# Minibinder edits against nicotinamide-nucleotide amidohydrolase PncC

Target, PncC: MTLARDVVAAAIAKGLTITTAESCTGGMVSAAITDIAGSSAMFERGFVTYSNTAKVEMVSVSEATLDAHGAVSEEVAAQMATGAANAARADVAVSITGIAGPGGSEHKPEGRVCFGVAAGGSVQTKTVEFGPIGRAQVRQRSVEAALTLIAEAIDSL

Starting binder: SAEEQREVDAELEPLDREFMKNADARFERLVEENGGKLTPEQFQAFMARFEKHQQGLREYVKDSVRERLAAAQ

Co-folded model of the target and the binder:
């Protein structure tokens, strides 16, 4: 809540626009941003790429990368962020792909979430191991991490 | 209300100053990246984005002030 307000205010003050490519968070990052009055000035669209097909079609993730690394990977997170930034023509894009549970997936543990941030012509990635803290908590903690990454990206521009 | 508007104006002033400074810098960079001038379409796009952000800032501050005043009741 408070973090989303900071993101919206900072983006507007700098004349920046933000987009999202969300998998395991299901649109919750976009929802947090749009809860804030004035957010339409800095947030036009977000992408919910819940399936691998959606990642390919909506944000140009390559099938080769999905085959090689799986959806929950820094490689896919980077392509999701870059693809979203290009598709939305946004200054900052954050991507979230992870395993909320119950249980693991792709031979990877529950609570692993990979993030991508495309800003300033480059992309950075981060993996957080939240652990088996439950589906709702993995998703909520991912929203907080994504908003923090957006705030850091805005600050660097 | 008059109180609401005075508080909005006061809170908006420093934010609007920062916004204008950033907008000027962004405009200069855009012109430089395009060889020293903009097409009419590029200028219109910049102005539309500028006005949208300016309106967003006013909406943000207005909502912030209303929440603060309501919480004080």
């Amino acid at each position: 809540m408070t973090l989303a307000r900071d993101v919206v205010a900072a983006a507007i003050a700098k004349g920046l626009t933000i987009t999202t490519a969300e998998s395991c968070t299901g649109g919750m990052v976009s929802a947090a941003i749009t809860d804030i009055a004035g957010s339409s000035a800095m947030f036009e669209r977000g992408f919910v790429t819940y399936s691998n097909t959606a990642k390919v079609e909506m944000v140009s993730v390559s099938e080769a990368t999905l085959d090689a690394h799986g959806a929950v990977s820094e490689e896919v997170a980077a392509q999701m962020a870059t693809g979203a930034a290009n598709a939305a023509r946004a200054d900052v894009a954050v991507s979230i792909t992870g395993i909320a549970g119950p249980g693991g997936s792709e031979h990877k543990p529950e609570g692993r979430v990979c993030f991508g941030v495309a800003a300033g012509g480059s992309v950075q990635t981060k993996t957080v191991e939240f652990g088996p803290i439950g589906r709702a908590q993995v998703r909520q903690r991912s929203v907080e991490a994504a908003l923090t990454l957006i705030a850091e990206a805005i600050d660097s521009l | 209300s008059a109180e609401e508007q005075r508080e909005v104006d006061a809170e908006l002033e420093p934010l609007d100053r920062e916004f204008m400074k950033n907008a000027d810098a962004r405009f200069e960079r855009l012109v430089e990246e395009n060889g020293g001038k903009l097409t009419p379409e590029q200028f219109q796009a910049f102005m539309a984005r500028f006005e949208k952000h300016q309106q967003g800032l006013r909406e943000y501050v207005k909502d912030s002030v209303r929440e603060r005043l309501a919480a004080a009741q």

All structures and binding outcomes described here were computed by a model, and none was measured.

## Round 1: Lys52 to Leu

Lys52, in the binder's second helix, was changed to Leu. It had no assignable contacts, because the starting design could not be placed reliably on the target. The edit was predicted to be strongly beneficial, and the variant became the incumbent, the best design so far. Leu52 packed against the target's Ser40 and Glu44, and its backbone hydrogen-bonded to Ser40. A compact nonpolar side chain probably settled on this surface more readily than a flexible, charged one.

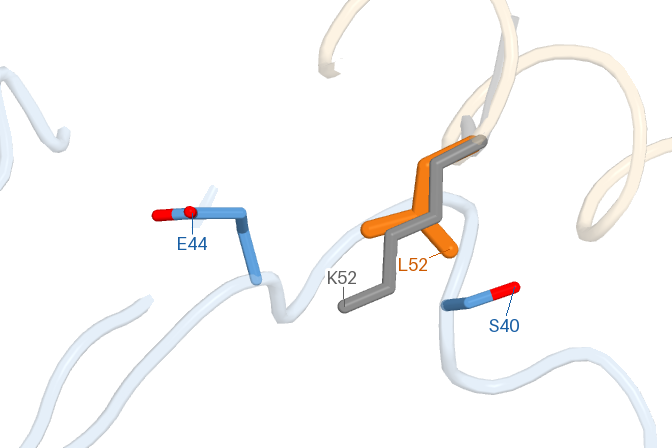
Lys52 to Leu beside target Ser40 and Glu44, with the old binder laid onto the new pose, the old side chain gray, the new one orange and target residues blue. These views use one predicted model apiece and draw its polar contacts as dashes; only those that persist from model to model count as bonds in the text.

## Round 2: Arg26 to Gln

In the binder's first helix, Arg26 formed a salt bridge with target Asp91 and a hydrogen bond to the backbone of target Gly15. Changing it to Gln was expected to reduce affinity sharply. No dependable pose remained. Gln is shorter and uncharged, so it presumably could not anchor both loop residues.

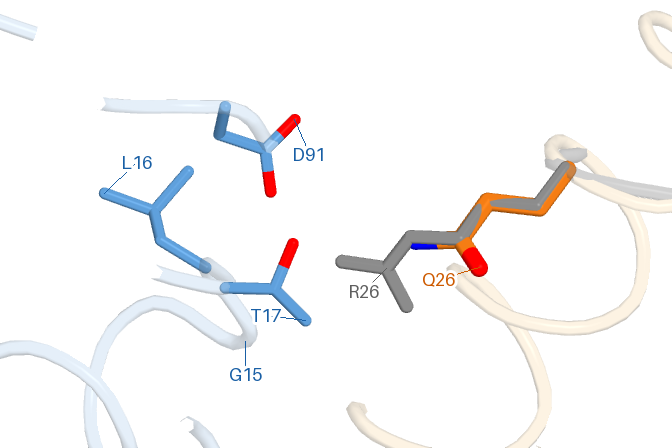
Arg26 to Gln, laid onto the earlier pose, near target Gly15 and Asp91.

## Round 3: Arg49 to His

Binder Arg49, in the second helix, packed against and formed a salt bridge with target Glu44. It also hydrogen-bonded to the backbone of target Ala88, while lying near the like charge of target Arg45. The His variant badly underperformed in silico and could not be docked with confidence. Arginine's reach and charge apparently outweighed any repulsion from Arg45.

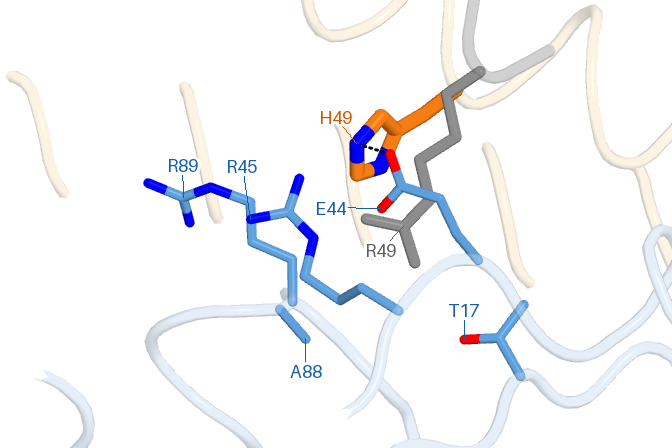
Arg49 to His near target Glu44, Arg45 and Ala88.

## Round 4: Gly56 to Met

Gly56, in the binder's second helix, only grazed the target's Gly38, Ser40 and Ala41. Met here was predicted to be highly deleterious, and the binding mode became uncertain. The helix probably passed too close to the target to leave room for a long side chain.

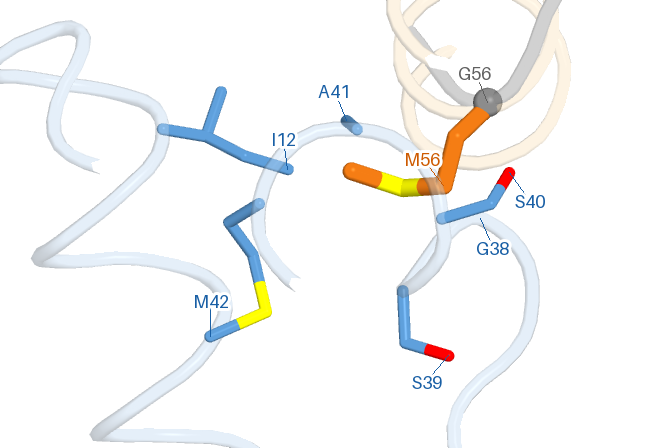
Gly56 to Met, laid onto the earlier pose, near target Gly38, Ser40 and Ala41.

## Round 5: Tyr60 to Leu

Further along that helix, binder Tyr60 rested on a largely nonpolar patch made of Val8, Ala9 and Ile12 in a target helix and Gly38 in a loop. With Leu in its place, the design greatly underperformed the incumbent in silico. No reliable pose was found, perhaps because Leu covered less of the patch than a broad ring did.

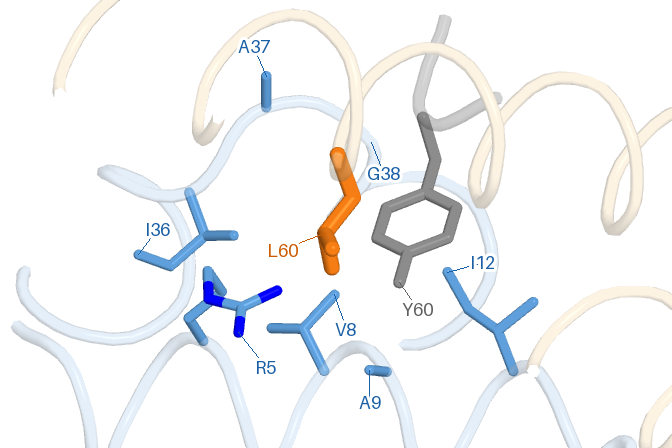
Tyr60 to Leu facing target Val8, Ala9, Ile12 and Gly38.

## Round 6: Tyr60 to Met

The same binder tyrosine, lying on target Val8, Ala9, Ile12 and Gly38, was changed to Met. A large reduction in affinity was expected, and the pose was again unresolved. Met is nonpolar and longer than Leu, which suggested that the ring's shape mattered as well as its hydrophobicity.

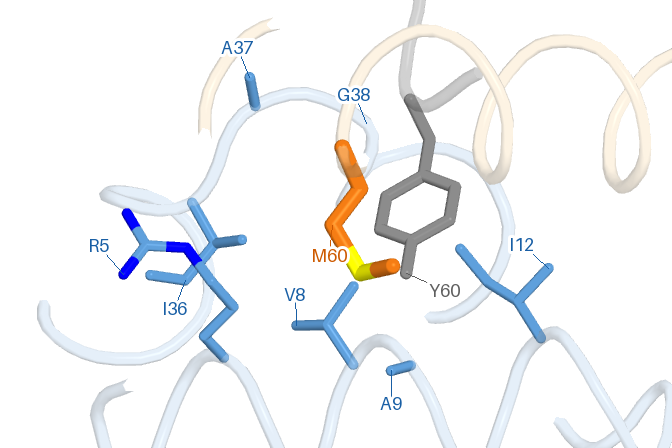
Tyr60 to Met facing target Val8, Ala9, Ile12 and Gly38.

## Round 7: His53 to Phe

His53, in the binder's second helix, packed on target Thr17 and Ala41 and hydrogen-bonded to the backbone of target Ser40 and Ala41. Replacing it with Phe was predicted to be deleterious.

The pose shifted, and Phe53 lay against the target's Ile12, Gly15, Leu16, Thr17, Ala41 and Met42. Binder Asn22 moved from target Gly15 to Ala13 and Lys14, binder Arg49 gained a hydrogen bond to the Gly15 backbone, and binder Leu15 left target Ile12. The wider packing apparently did not make up for histidine's hydrogen bonds, which a Phe ring cannot form.

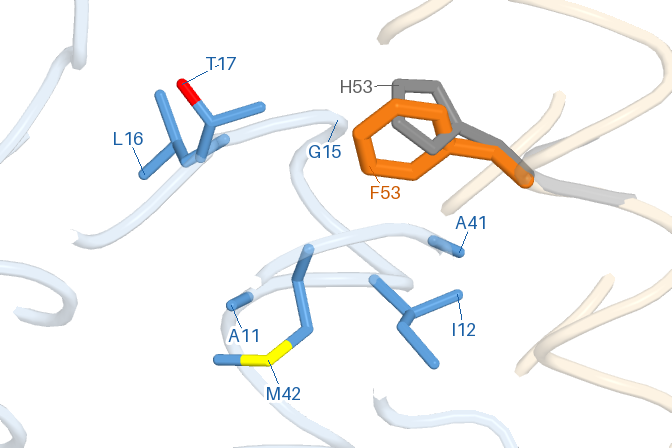
His53 to Phe, with the old binder laid onto the new pose, among target Ile12, Gly15, Leu16, Thr17, Ala41 and Met42.

## Round 8: Asn22 to Gln and Glu33 to Leu

Both edits fell in the binder's first helix. Asn22 packed on target Gly15 and hydrogen-bonded to its backbone, while Glu33 formed a salt bridge with target Arg89. Together the edits were expected to reduce affinity greatly.

Gln22 kept the packing but not the hydrogen bond, and Leu33 made no lasting contact. Binder His53 also lost its packing on target Thr17 and its bond to target Ser40. The missing polar contacts were a likely cause, but neither edit was tested alone.

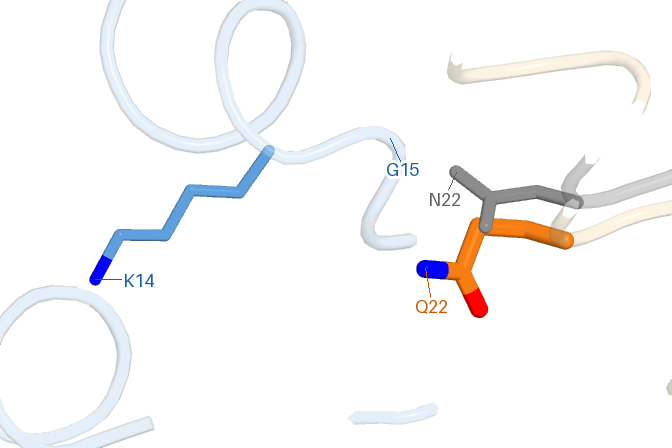
Asn22 to Gln beside target Lys14 and Gly15.

## Round 9: His53 to Leu

Binder His53, which touched target Thr17 and Ala41 and bonded to the Ser40 and Ala41 backbone, was changed to Leu. In silico, the variant underperformed by a wide margin.

Leu53 retained the packing but made neither hydrogen bond. Binder Arg49 lost its salt bridge to target Glu44 and gained a bond to the backbone of target Arg89. As with Phe, nonpolar contact seemed a poor substitute for bonding to the target's main chain.

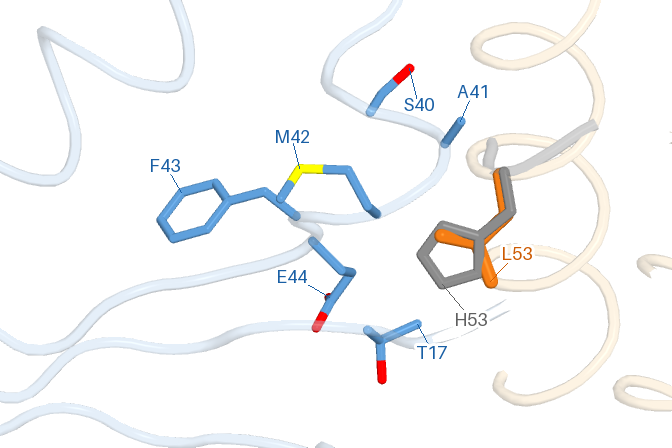
His53 to Leu near target Thr17, Ser40, Ala41 and Glu44.

## Round 10: Tyr60 to Leu and Glu67 to Gln

In the binder's second helix, Tyr60 covered the target patch around Val8 and Ile12, and Glu67 formed a salt bridge with target Arg5. The pair of edits was predicted to be strongly deleterious and left no trustworthy pose. Leu60 alone had done the same, so little could be inferred about Gln67.

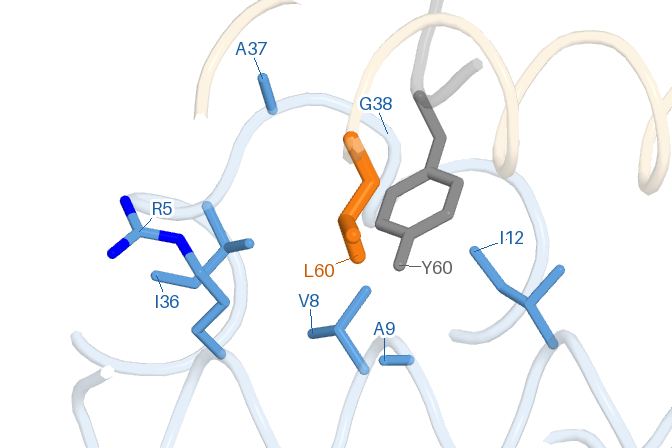
Tyr60 to Leu near target Arg5, Val8, Ala9, Ile12 and Gly38.

## Round 11: Leu15 to Met and Tyr60 to Lys

Leu15, in the binder's first helix, packed on target Ile12, which binder Tyr60 also touched along with Val8, Ala9 and Gly38. The double variant heavily underperformed in silico, with no clear placement on the target. Lys60 removed the ring and brought charge to a nonpolar patch, a plausible cause, though the share due to Met15 was unknown.

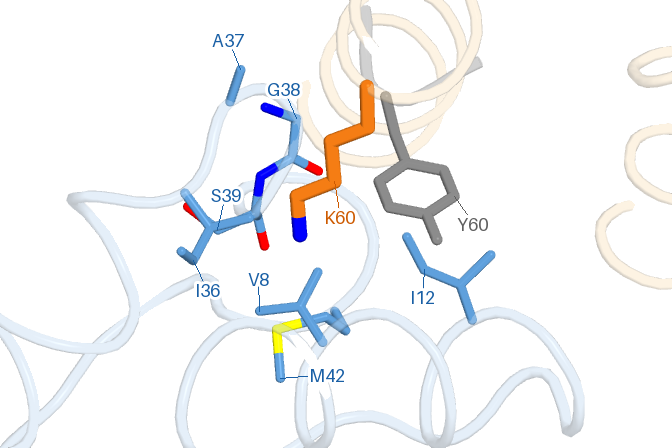
Tyr60 to Lys, laid onto the earlier pose, near target Val8, Ile12 and Gly38.

## Round 12: Leu57 to Lys

Leu57, in the binder's second helix, made only glancing contact with target Ile12, Gly38 and Ala41. The change to Lys was predicted to be neutral and was not carried forward. Lys57 packed on Ala41. The position was probably peripheral enough for the hydrocarbon part of lysine to touch the target while its charge stayed in solvent.

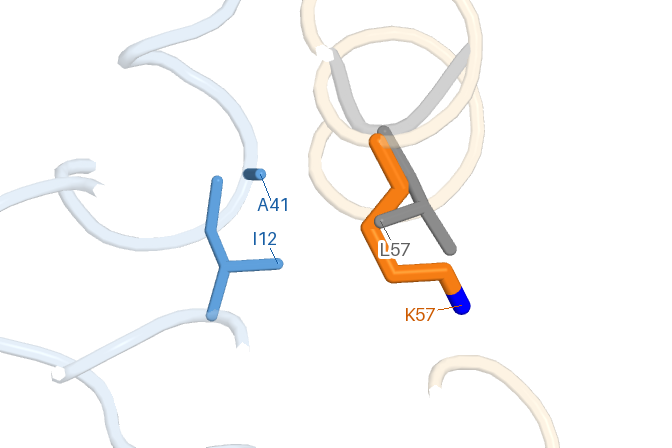
Leu57 to Lys near target Ile12 and Ala41.

## Round 13: Tyr60 to Phe and Ser64 to Thr

Binder Tyr60 lay on target Val8, Ala9, Ile12 and Gly38, while Ser64, a helical turn further on, had no persistent target contact. The combination was expected to enhance affinity, and both edits passed into the new incumbent.

Phe60 kept all of tyrosine's packing partners and added target Ile36, and Thr64 hydrogen-bonded to target Arg5. A ring without a hydroxyl may have suited the nonpolar patch, and the new bond may have helped, but the two contributions were not separated.

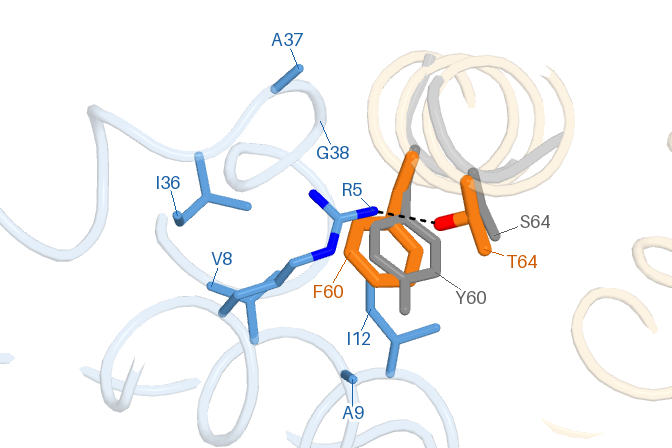
Tyr60 to Phe and Ser64 to Thr near target Arg5, Val8, Ala9, Ile12, Ile36 and Gly38.

## Round 14: His53 to Leu

In this incumbent, binder His53 packed on target Thr17, Ala41 and Glu44 and still bonded to the Ser40 and Ala41 backbone. Leu was predicted to be deleterious, though less severely than in round 9. It touched only Ala41, while binder Arg49 again gained a bond to the backbone of target Arg89. Loss of histidine's hydrogen bonds remained the likeliest explanation.

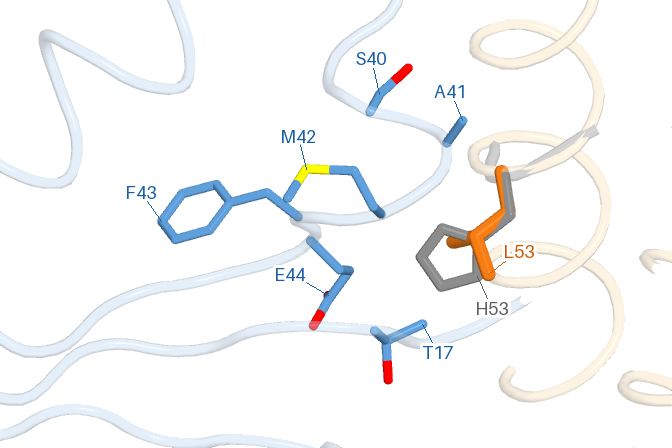
His53 to Leu near target Thr17, Ser40, Ala41 and Glu44.

## Round 15: Arg58 to Tyr

Arg58, in the binder's second helix, had no sustained contact with the target. Changing it to Tyr was expected to reduce affinity substantially. Tyr58 made no sustained contact either, but binder His53 lost its packing on target Thr17 and its bond to target Ser40. The effect seemed indirect, and the contacts did not reveal how it arose.

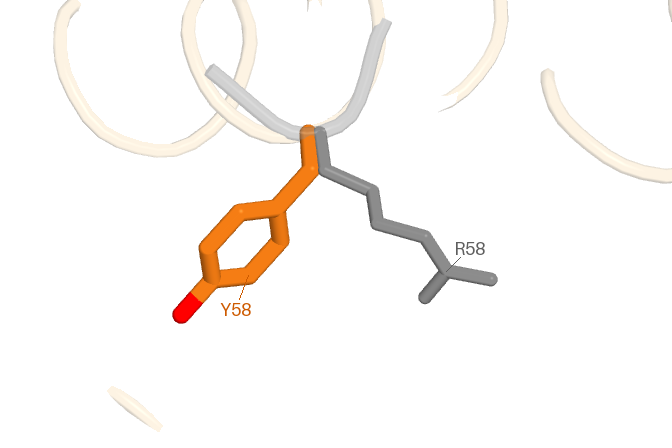
Arg58 to Tyr, with no target residue close enough to be drawn.

## Round 16: Glu18 to Val

Glu18, in the binder's first helix, packed against target Lys14. The Val variant outperformed the incumbent in silico and replaced it. Val18 also packed on Lys14, and binder Glu67 lost its salt bridge to target Arg5. Valine may have suited the hydrocarbon portion of the lysine, but the contacts offered no clear reason for the gain.

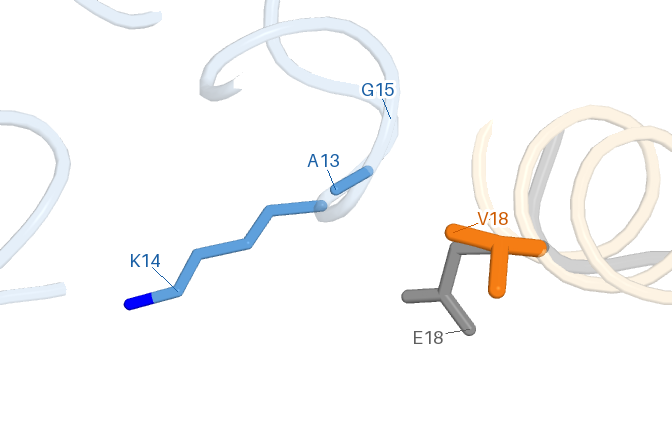
Glu18 to Val near target Ala13, Lys14 and Gly15.

## Round 17: Val18 to Met and Arg49 to His

Binder Val18 packed on target Lys14, and binder Arg49 held target Glu44 and the Ala88 backbone. Editing both was predicted to be highly deleterious.

Met18 spread across target Ala13, Lys14 and Gly15. His49 packed on and hydrogen-bonded to Glu44, without the salt bridge or the Ala88 bond. Binder Gly56 gained a backbone hydrogen bond to target Ser40, and binder Glu67 regained target Arg5. However, binder Asn22 lost a bond to the Lys14 backbone and its packing on Gly15, and binder His53 left target Thr17. Given round 3, His49 was the likelier cause, and the effect of Met18 remained open.

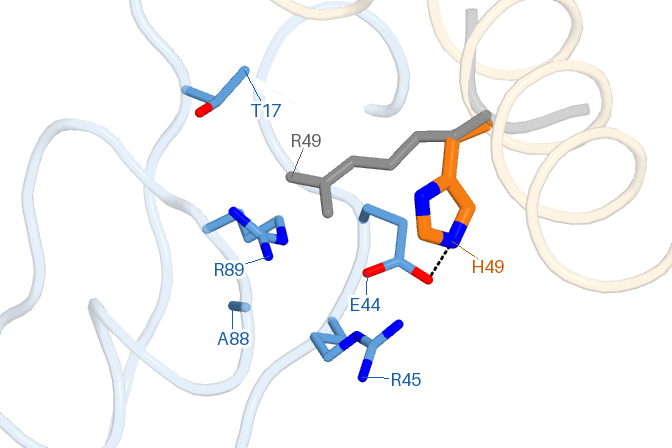
Arg49 to His near target Glu44, Arg45 and Ala88.

## The final design

The best design overall came from round 16 and carried Glu18 to Val, Lys52 to Leu, Tyr60 to Phe and Ser64 to Thr. It far outperformed the starting binder in silico and had a confidently predicted interface.

Final binder: SAEEQREVDAELEPLDRVFMKNADARFERLVEENGGKLTPEQFQAFMARFELHQQGLREFVKDTVRERLAAAQ

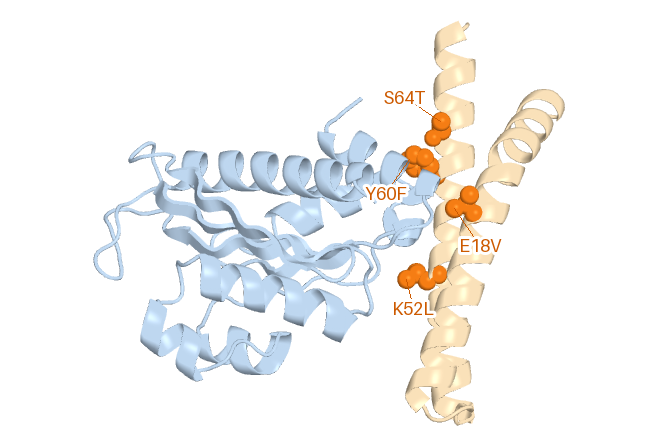
The final complex, with the target pale blue, the binder pale orange and the side chains that differ from the start as orange spheres.

## What the target wants from a binder

Along the binder's second helix, the predictions favored an aromatic ring at position 60 over the target's Val8, Ala9, Ile12, Ile36 and Gly38. They favored His53 for bonding to the backbone of target Ser40 and Ala41, Leu52 against target Ser40 and Glu44, and the long, positive Arg49 for reaching target Glu44 and Ala88. Binder Asp63 and Thr64 gave target Arg5 a salt bridge and a hydrogen bond, and binder Glu59 lay on target Ala37 and Gly38, although none of the three was tested alone.

On the first helix, the predictions favored Arg26 bridging target Asp91 and the Gly15 backbone, and the small, nonpolar Val18 against target Lys14. Binder Asn22 bonded to the Lys14 and Gly15 backbone, Glu33 paired with target Arg89, and Leu15 covered target Ile12, but these were only ever edited in combination.

The predictions argued against non-aromatic side chains at binder position 60, nonpolar replacements for His53, shorter and uncharged replacements for Arg26 or Arg49, and bulk at Gly56. Position 57 tolerated Lys, whereas Tyr at 58 was disfavored despite lying outside the interface. Overall, they favored keeping salt bridges and hydrogen bonds to the target's backbone over trading them for more packing.